A glutamate projects from a helix of the acyl carrier protein from Bacillales, its charge set among leucine, methionine and valine side chains. This mixed surface was the site for a nanobody, altered a few residues at a time. All structures and binding outcomes here were predicted computationally, and none was measured in an experiment.

Target sequence: MDISQAVRLLLSNQGCGLLPVEEIQDGSLLYEIGFDSLRYMELVVLLEEQFAFEFQDDQLEISEATSVSDIIKTVQGSVQA

Starting nanobody: QVQLVESGGGLVRPGGSLRLSCAASGSTSGLFIMGWYRQAPGKQRELVARITLYGTIRYADSVKGRFTISRDNAKNAVYLQMNSLKPEDTAVYYCNATVFRGRRYQYWGQGTQVTVSS

Numbering is sequential along each chain and follows no antibody scheme. Every change was made in the binder, and the starting nanobody was the first running best.

## Design 1: Leu53Val + Tyr54Phe

In CDR2, Leu53 had no steady partner, while Tyr54 rested against target Glu42. Predicted affinity was essentially unchanged, and neither change was kept. Val53 grazed target Leu38, and Phe54 met both Leu38 and Glu42, suggesting that the tyrosine hydroxyl contributed little.

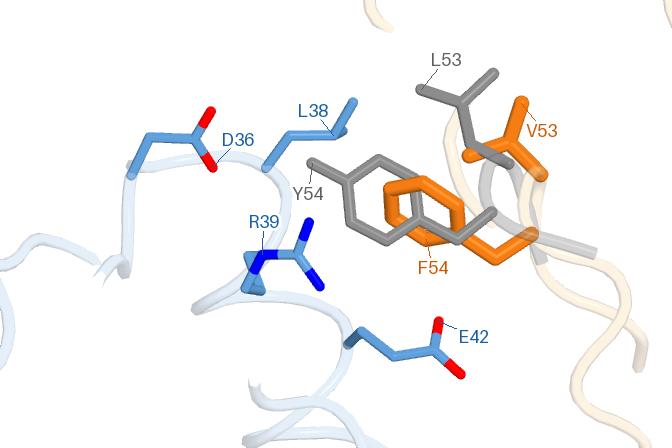
Leu53Val + Tyr54Phe near target Leu38 and Glu42, with old side chains gray, new ones orange and target residues blue. These views use one predicted model apiece and draw its polar contacts as dashes; the text follows the consensus of the predictions, so the two can differ.

## Design 2: Gly102Phe + Arg103Tyr + Arg104Thr

In CDR3, Gly102 brushed target Asp57 and Glu61, while Arg103 and Arg104 formed salt bridges with target Asp57 and Glu48, respectively. The design was predicted to bind more weakly and was dropped. It could not be placed reliably, perhaps because two positive charges had been withdrawn from an acidic surface.

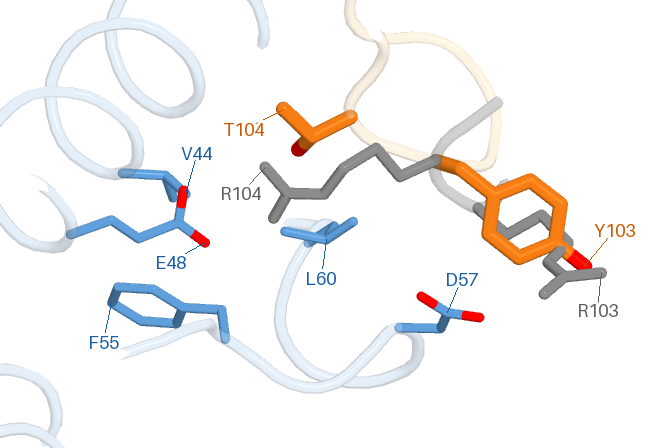
Arg103Tyr + Arg104Thr near target Glu48 and Asp57.

## Design 3: Arg50His + Tyr54Ile + Arg104Ser

Arg50 in CDR2 paired with target Glu49, Tyr54 lay against Glu42, and Arg104 paired with Glu48. The calculation disfavored this combination, which was discarded. Its position was uncertain; the shorter, largely uncharged replacements probably could not sustain either salt bridge.

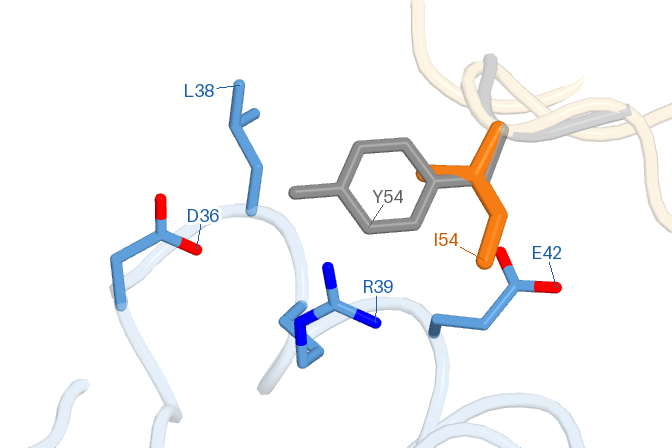
Tyr54Ile overlaid on the earlier pose, near target Leu38 and Glu42.

## Design 4: Tyr54Gln + Phe100Thr

Two rings were replaced: Tyr54, beside target Glu42, and CDR3's Phe100, against target Met41 and Leu60. Predicted affinity was lower, so both rings stayed. No dependable pose emerged, possibly because polar side chains covered the target's nonpolar surface poorly.

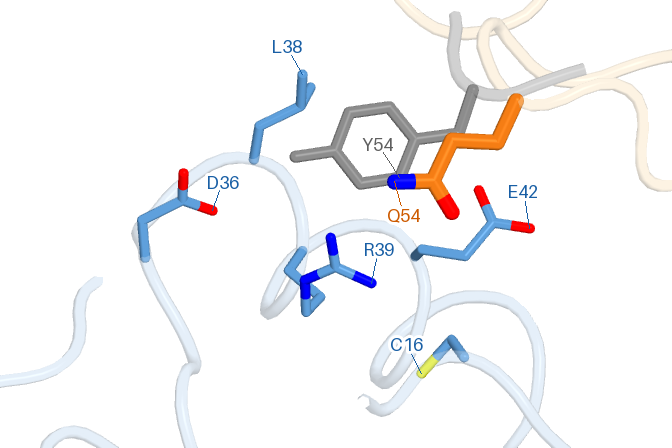
Tyr54Gln near target Leu38, Arg39 and Glu42.

## Design 5: Arg58His + Phe100Ser + Arg104Trp

Arg58 in CDR2 leaned on target Glu49, Phe100 covered Met41 and Leu60, and Arg104 bridged to Glu48. These changes were predicted to impair binding and were rejected. The complex was poorly defined, and lost charge, lost packing or tryptophan's bulk could each have been responsible.

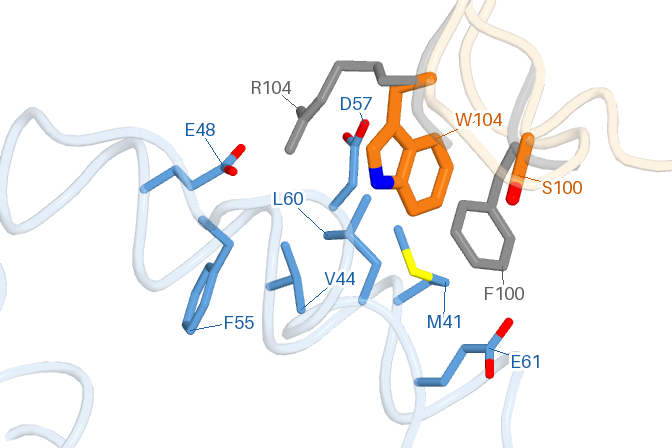
Phe100Ser + Arg104Trp overlaid on the earlier pose, near target Met41, Glu48 and Leu60.

## Design 6: Ser29Asp + Phe32Tyr + Ile33Leu

In CDR1, Ser29 made no lasting contact, Phe32 lay across target Met41, Glu42 and Val45, and Ile33 touched Val45. This design was predicted to bind more tightly and became the running best.

Asp29 remained unengaged, Tyr32 retained target Met41 and Val45, and Leu33 only skimmed Val45. The gains lay elsewhere: a backbone hydrogen bond linked binder Tyr54 with target Glu42, Phe100 reached target Glu61, and Arg104 reached target Met41. The CDR1 changes may together have reseated the other loops.

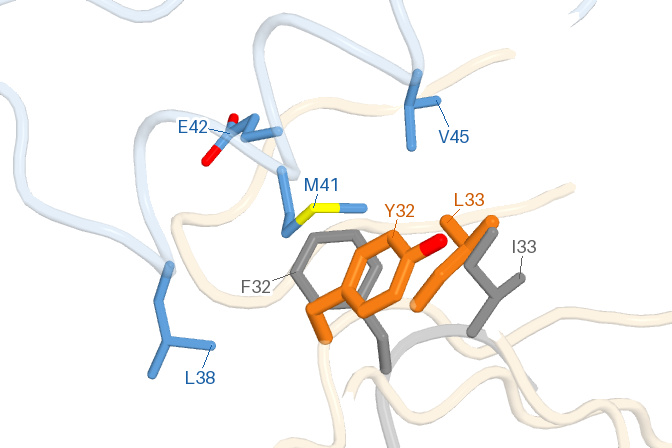
Phe32Tyr + Ile33Leu near target Met41, Glu42 and Val45.

## Design 7: Tyr32Leu + Thr52Leu

Tyr32 covered target Met41 and Val45, and CDR2's Thr52 hydrogen-bonded to target Glu42. The calculation showed no clear preference, so the running best stood. Leu32 kept Met41, while Leu52 lay against Glu42 and Val45. Binder Thr52 and Thr56 no longer supplied hydrogen bonds to Glu42, a loss that leucine's packing may have offset.

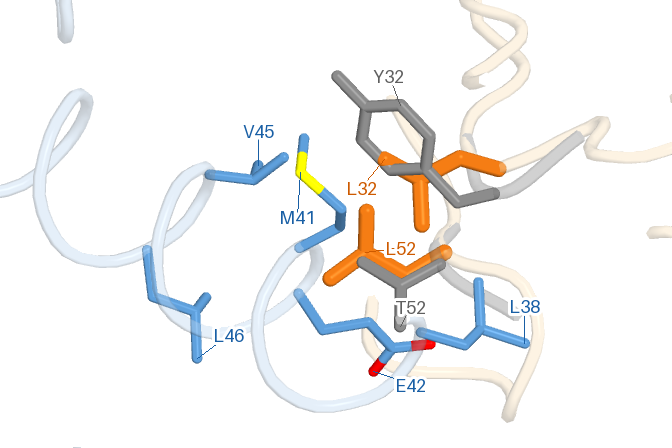
Tyr32Leu + Thr52Leu near target Met41, Glu42 and Val45.

## Design 8: Leu53Phe + Tyr54His

By now Leu53 touched target Leu38, and Tyr54 lay against target Arg39 and Glu42, with a backbone hydrogen bond to the latter. Predicted affinity was much higher, and the pair entered the running best.

Phe53 stayed on Leu38, which binder Tyr32 also reached. His54 contacted all three target residues, kept the backbone bond and added hydrogen bonds to Arg39 and Glu42, although binder Thr56 lost its bond to Glu42. An imidazole can both donate and accept hydrogen bonds, which plausibly suited these opposite charges, but Phe53 may have shared the credit.

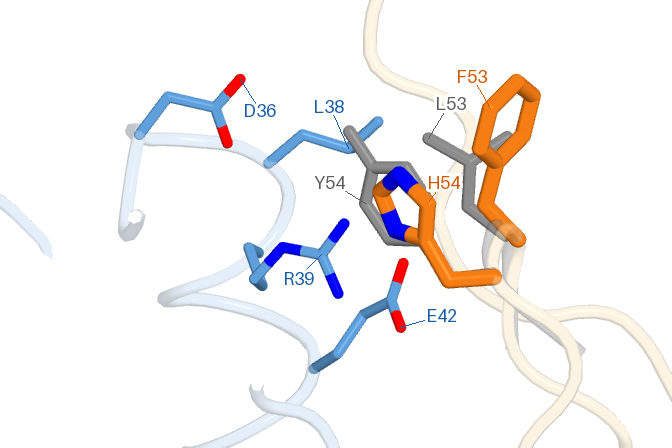
Leu53Phe + Tyr54His near target Leu38, Arg39 and Glu42.

## Design 9: Asp29Ser + Phe53Leu + His54Tyr

Three starting residues returned, replacing the unengaged Asp29, Phe53 on target Leu38, and His54 with its bonds to target Arg39 and Glu42. The reversal was predicted to destabilize the complex greatly and was abandoned. Ser29 found no partner, and Leu53 and Tyr54 still packed, but the histidine's side-chain bonds were gone. Thr56 regained its bond to target Glu42, apparently too little compensation.

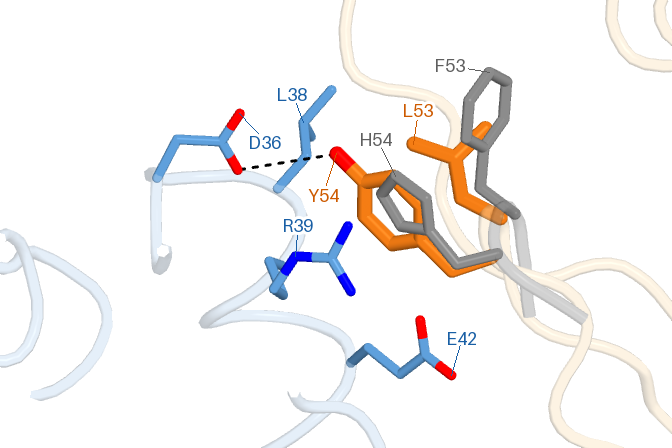
Phe53Leu + His54Tyr near target Leu38, Arg39 and Glu42.

## Design 10: Tyr32Ser + Arg50Asn + Thr52Asn

Tyr32 spanned target Leu38, Met41 and Val45, Arg50 touched Val45 and paired with Glu49, and Thr52 bonded to Glu42. The calculation strongly disfavored the design, and it was set aside. It lacked a trustworthy pose, perhaps from losing a ring and a salt bridge at once.

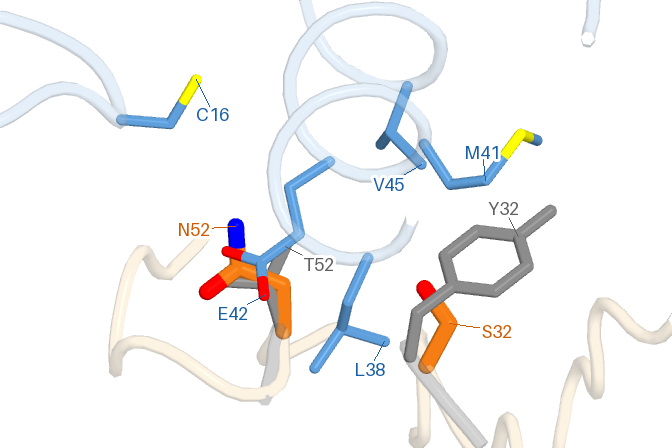
Tyr32Ser + Thr52Asn overlaid on the earlier pose, near target Met41, Glu42 and Val45.

## Design 11: Phe53Leu + His54Phe + Thr56Ser

Phe53 rested on target Leu38, His54 bonded to Arg39 and Glu42, and Thr56 touched target Leu46. Predicted affinity was far lower, and nothing was kept. Leu53 and Ser56 made only glancing contacts, while Phe54 retained the histidine's packing without its hydrogen bonds. Binder Tyr32 gained bonds to target Glu42, but these seemingly could not offset the losses in CDR2.

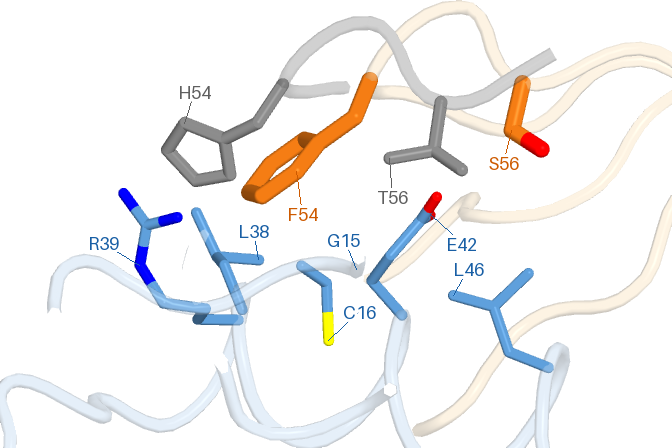
His54Phe + Thr56Ser near target Arg39, Glu42 and Leu46.

## Design 12: His54Gln + Arg58Pro + Arg104Phe

His54 held target Arg39 and Glu42, and Arg58 now formed a salt bridge with Glu49. Arg104 paired with target Glu48, lay along Met41 and Leu60, and bonded to the backbone of target Phe55. The variant was predicted to bind far more weakly and was dropped. Its placement was unresolved; removing two salt bridges was a likely cause, and proline may also have strained the backbone.

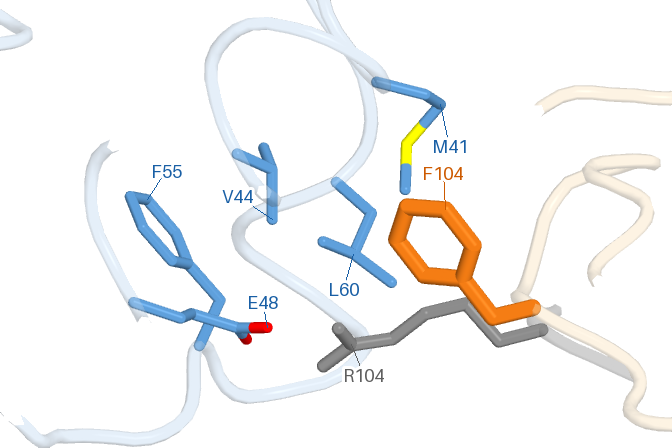
Arg104Phe overlaid on the earlier pose, near target Met41, Glu48 and Phe55.

## Design 13: Tyr32Val + Phe53Arg

Both rings touched target Leu38, and Tyr32 also covered Met41 and Val45. Their replacement was predicted to impair binding severely and was not adopted. Val32 met target Leu38, Met41 and Glu42, and Arg53 stayed on Leu38, a nonpolar partner offering its charge nothing. Binder Arg104 lost target Met41 and its bond to the Phe55 backbone, so the disturbance may have spread to CDR3.

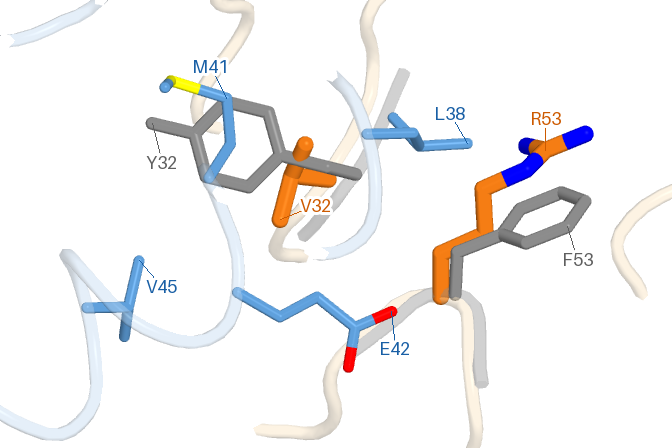
Tyr32Val + Phe53Arg near target Leu38, Met41 and Val45.

## Design 14: Thr52Lys + His54Gln + Thr56Ala

Thr52 and His54 both hydrogen-bonded to target Glu42, while Thr56 sat against target Leu46. Predicted affinity fell steeply, leaving the running best in place. No convincing arrangement was found. Lysine complements glutamate in charge, but it and glutamine may have been too flexible to reproduce the fit.

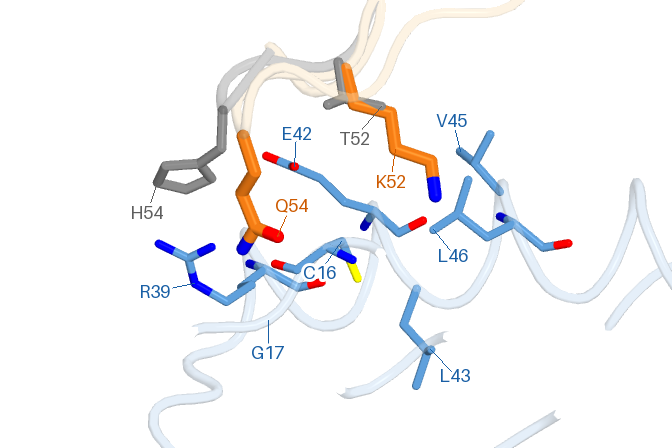
Thr52Lys + His54Gln overlaid on the earlier pose, near target Arg39 and Glu42.

## Design 15: Tyr32Phe + Leu33Val + Thr56Ser

Tyr32 spanned target Leu38, Met41 and Val45, Leu33 met Val45, and Thr56 met Leu46. These conservative changes were heavily disfavored by the calculation and discarded. Phe32 no longer reached Leu38, and Val33 and Ser56 only brushed the target. Binder Phe100 lost target Glu61, and Arg104 its bond to target Phe55, suggesting that small losses accumulated.

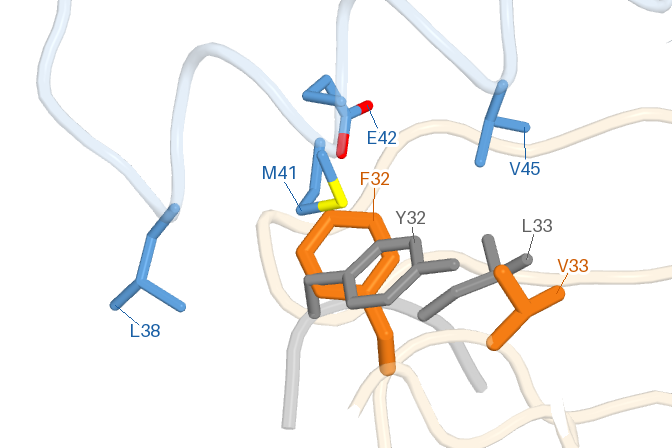
Tyr32Phe + Leu33Val near target Leu38, Met41 and Val45.

## Design 16: Gly30Gln + Thr98Leu

Gly30 in CDR1 grazed target Leu38, and Thr98 in CDR3 had no steady partner. The pair was predicted to stabilize the complex and was carried forward. Gln30 settled against Leu38 as binder Tyr32 left it, while Leu98 still had no regular target contact. Glutamine may have covered the leucine better, but the contacts could not reveal what Leu98 contributed.

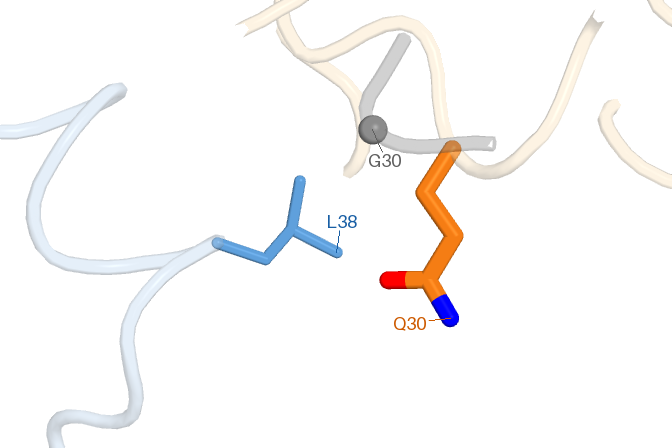
Gly30Gln beside target Leu38.

## Design 17: His54Asn + Phe100Tyr

His54 bonded to target Arg39 and Glu42, and Phe100 lay against target Met41, Leu60 and Glu61. The design was predicted to bind much more weakly and was rejected. Its pose was uncertain. Asparagine may have lacked histidine's reach, or the added hydroxyl may have fitted poorly against Met41 and Leu60.

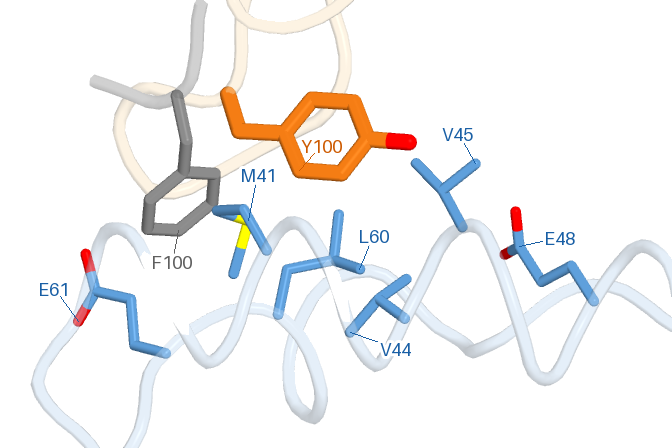
Phe100Tyr near target Met41, Leu60 and Glu61.

## What the target wants

Design 16 was the best overall, with a confidently modelled interface and a predicted affinity far above that of the start. It carried Ser29Asp + Gly30Gln + Phe32Tyr + Ile33Leu + Leu53Phe + Tyr54His + Thr98Leu.

Final nanobody: QVQLVESGGGLVRPGGSLRLSCAASGSTDQLYLMGWYRQAPGKQRELVARITFHGTIRYADSVKGRFTISRDNAKNAVYLQMNSLKPEDTAVYYCNALVFRGRRYQYWGQGTQVTVSS

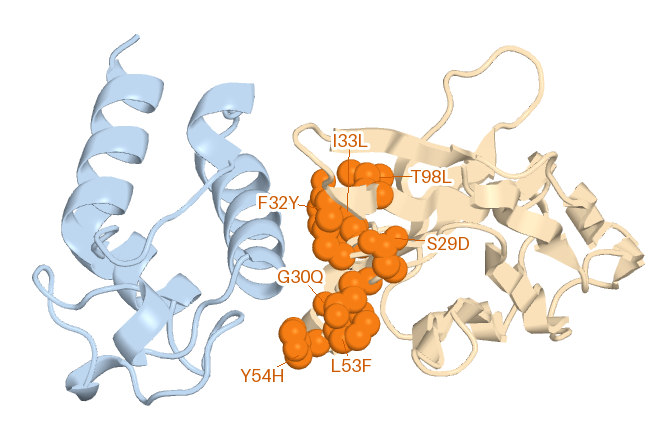
The final complex, with the target pale blue, the binder pale orange and side chains that differ from the start as orange spheres.

The predictions favored a compact ring able to hydrogen-bond at binder position 54, where histidine engaged target Arg39 and Glu42. Beside it, Thr52 supplied another bond to Glu42, although leucine was tolerated there in one combination. They also favored substantial packing on the target's nonpolar residues: binder Gln30 and Phe53 on Leu38, Tyr32 and Leu33 around Met41 and Val45, Thr56 on Leu46, and Phe100 on Met41 and Leu60. Long, positive side chains suited the acidic edge, with binder Arg50 and Arg58 at target Glu49 and binder Arg104 at target Glu48.

The calculation disfavored designs that removed those arginines, replaced His54 or Phe100, or trimmed several packing residues together. Because every design combined changes, these preferences are firmer for groups of residues than for any single position.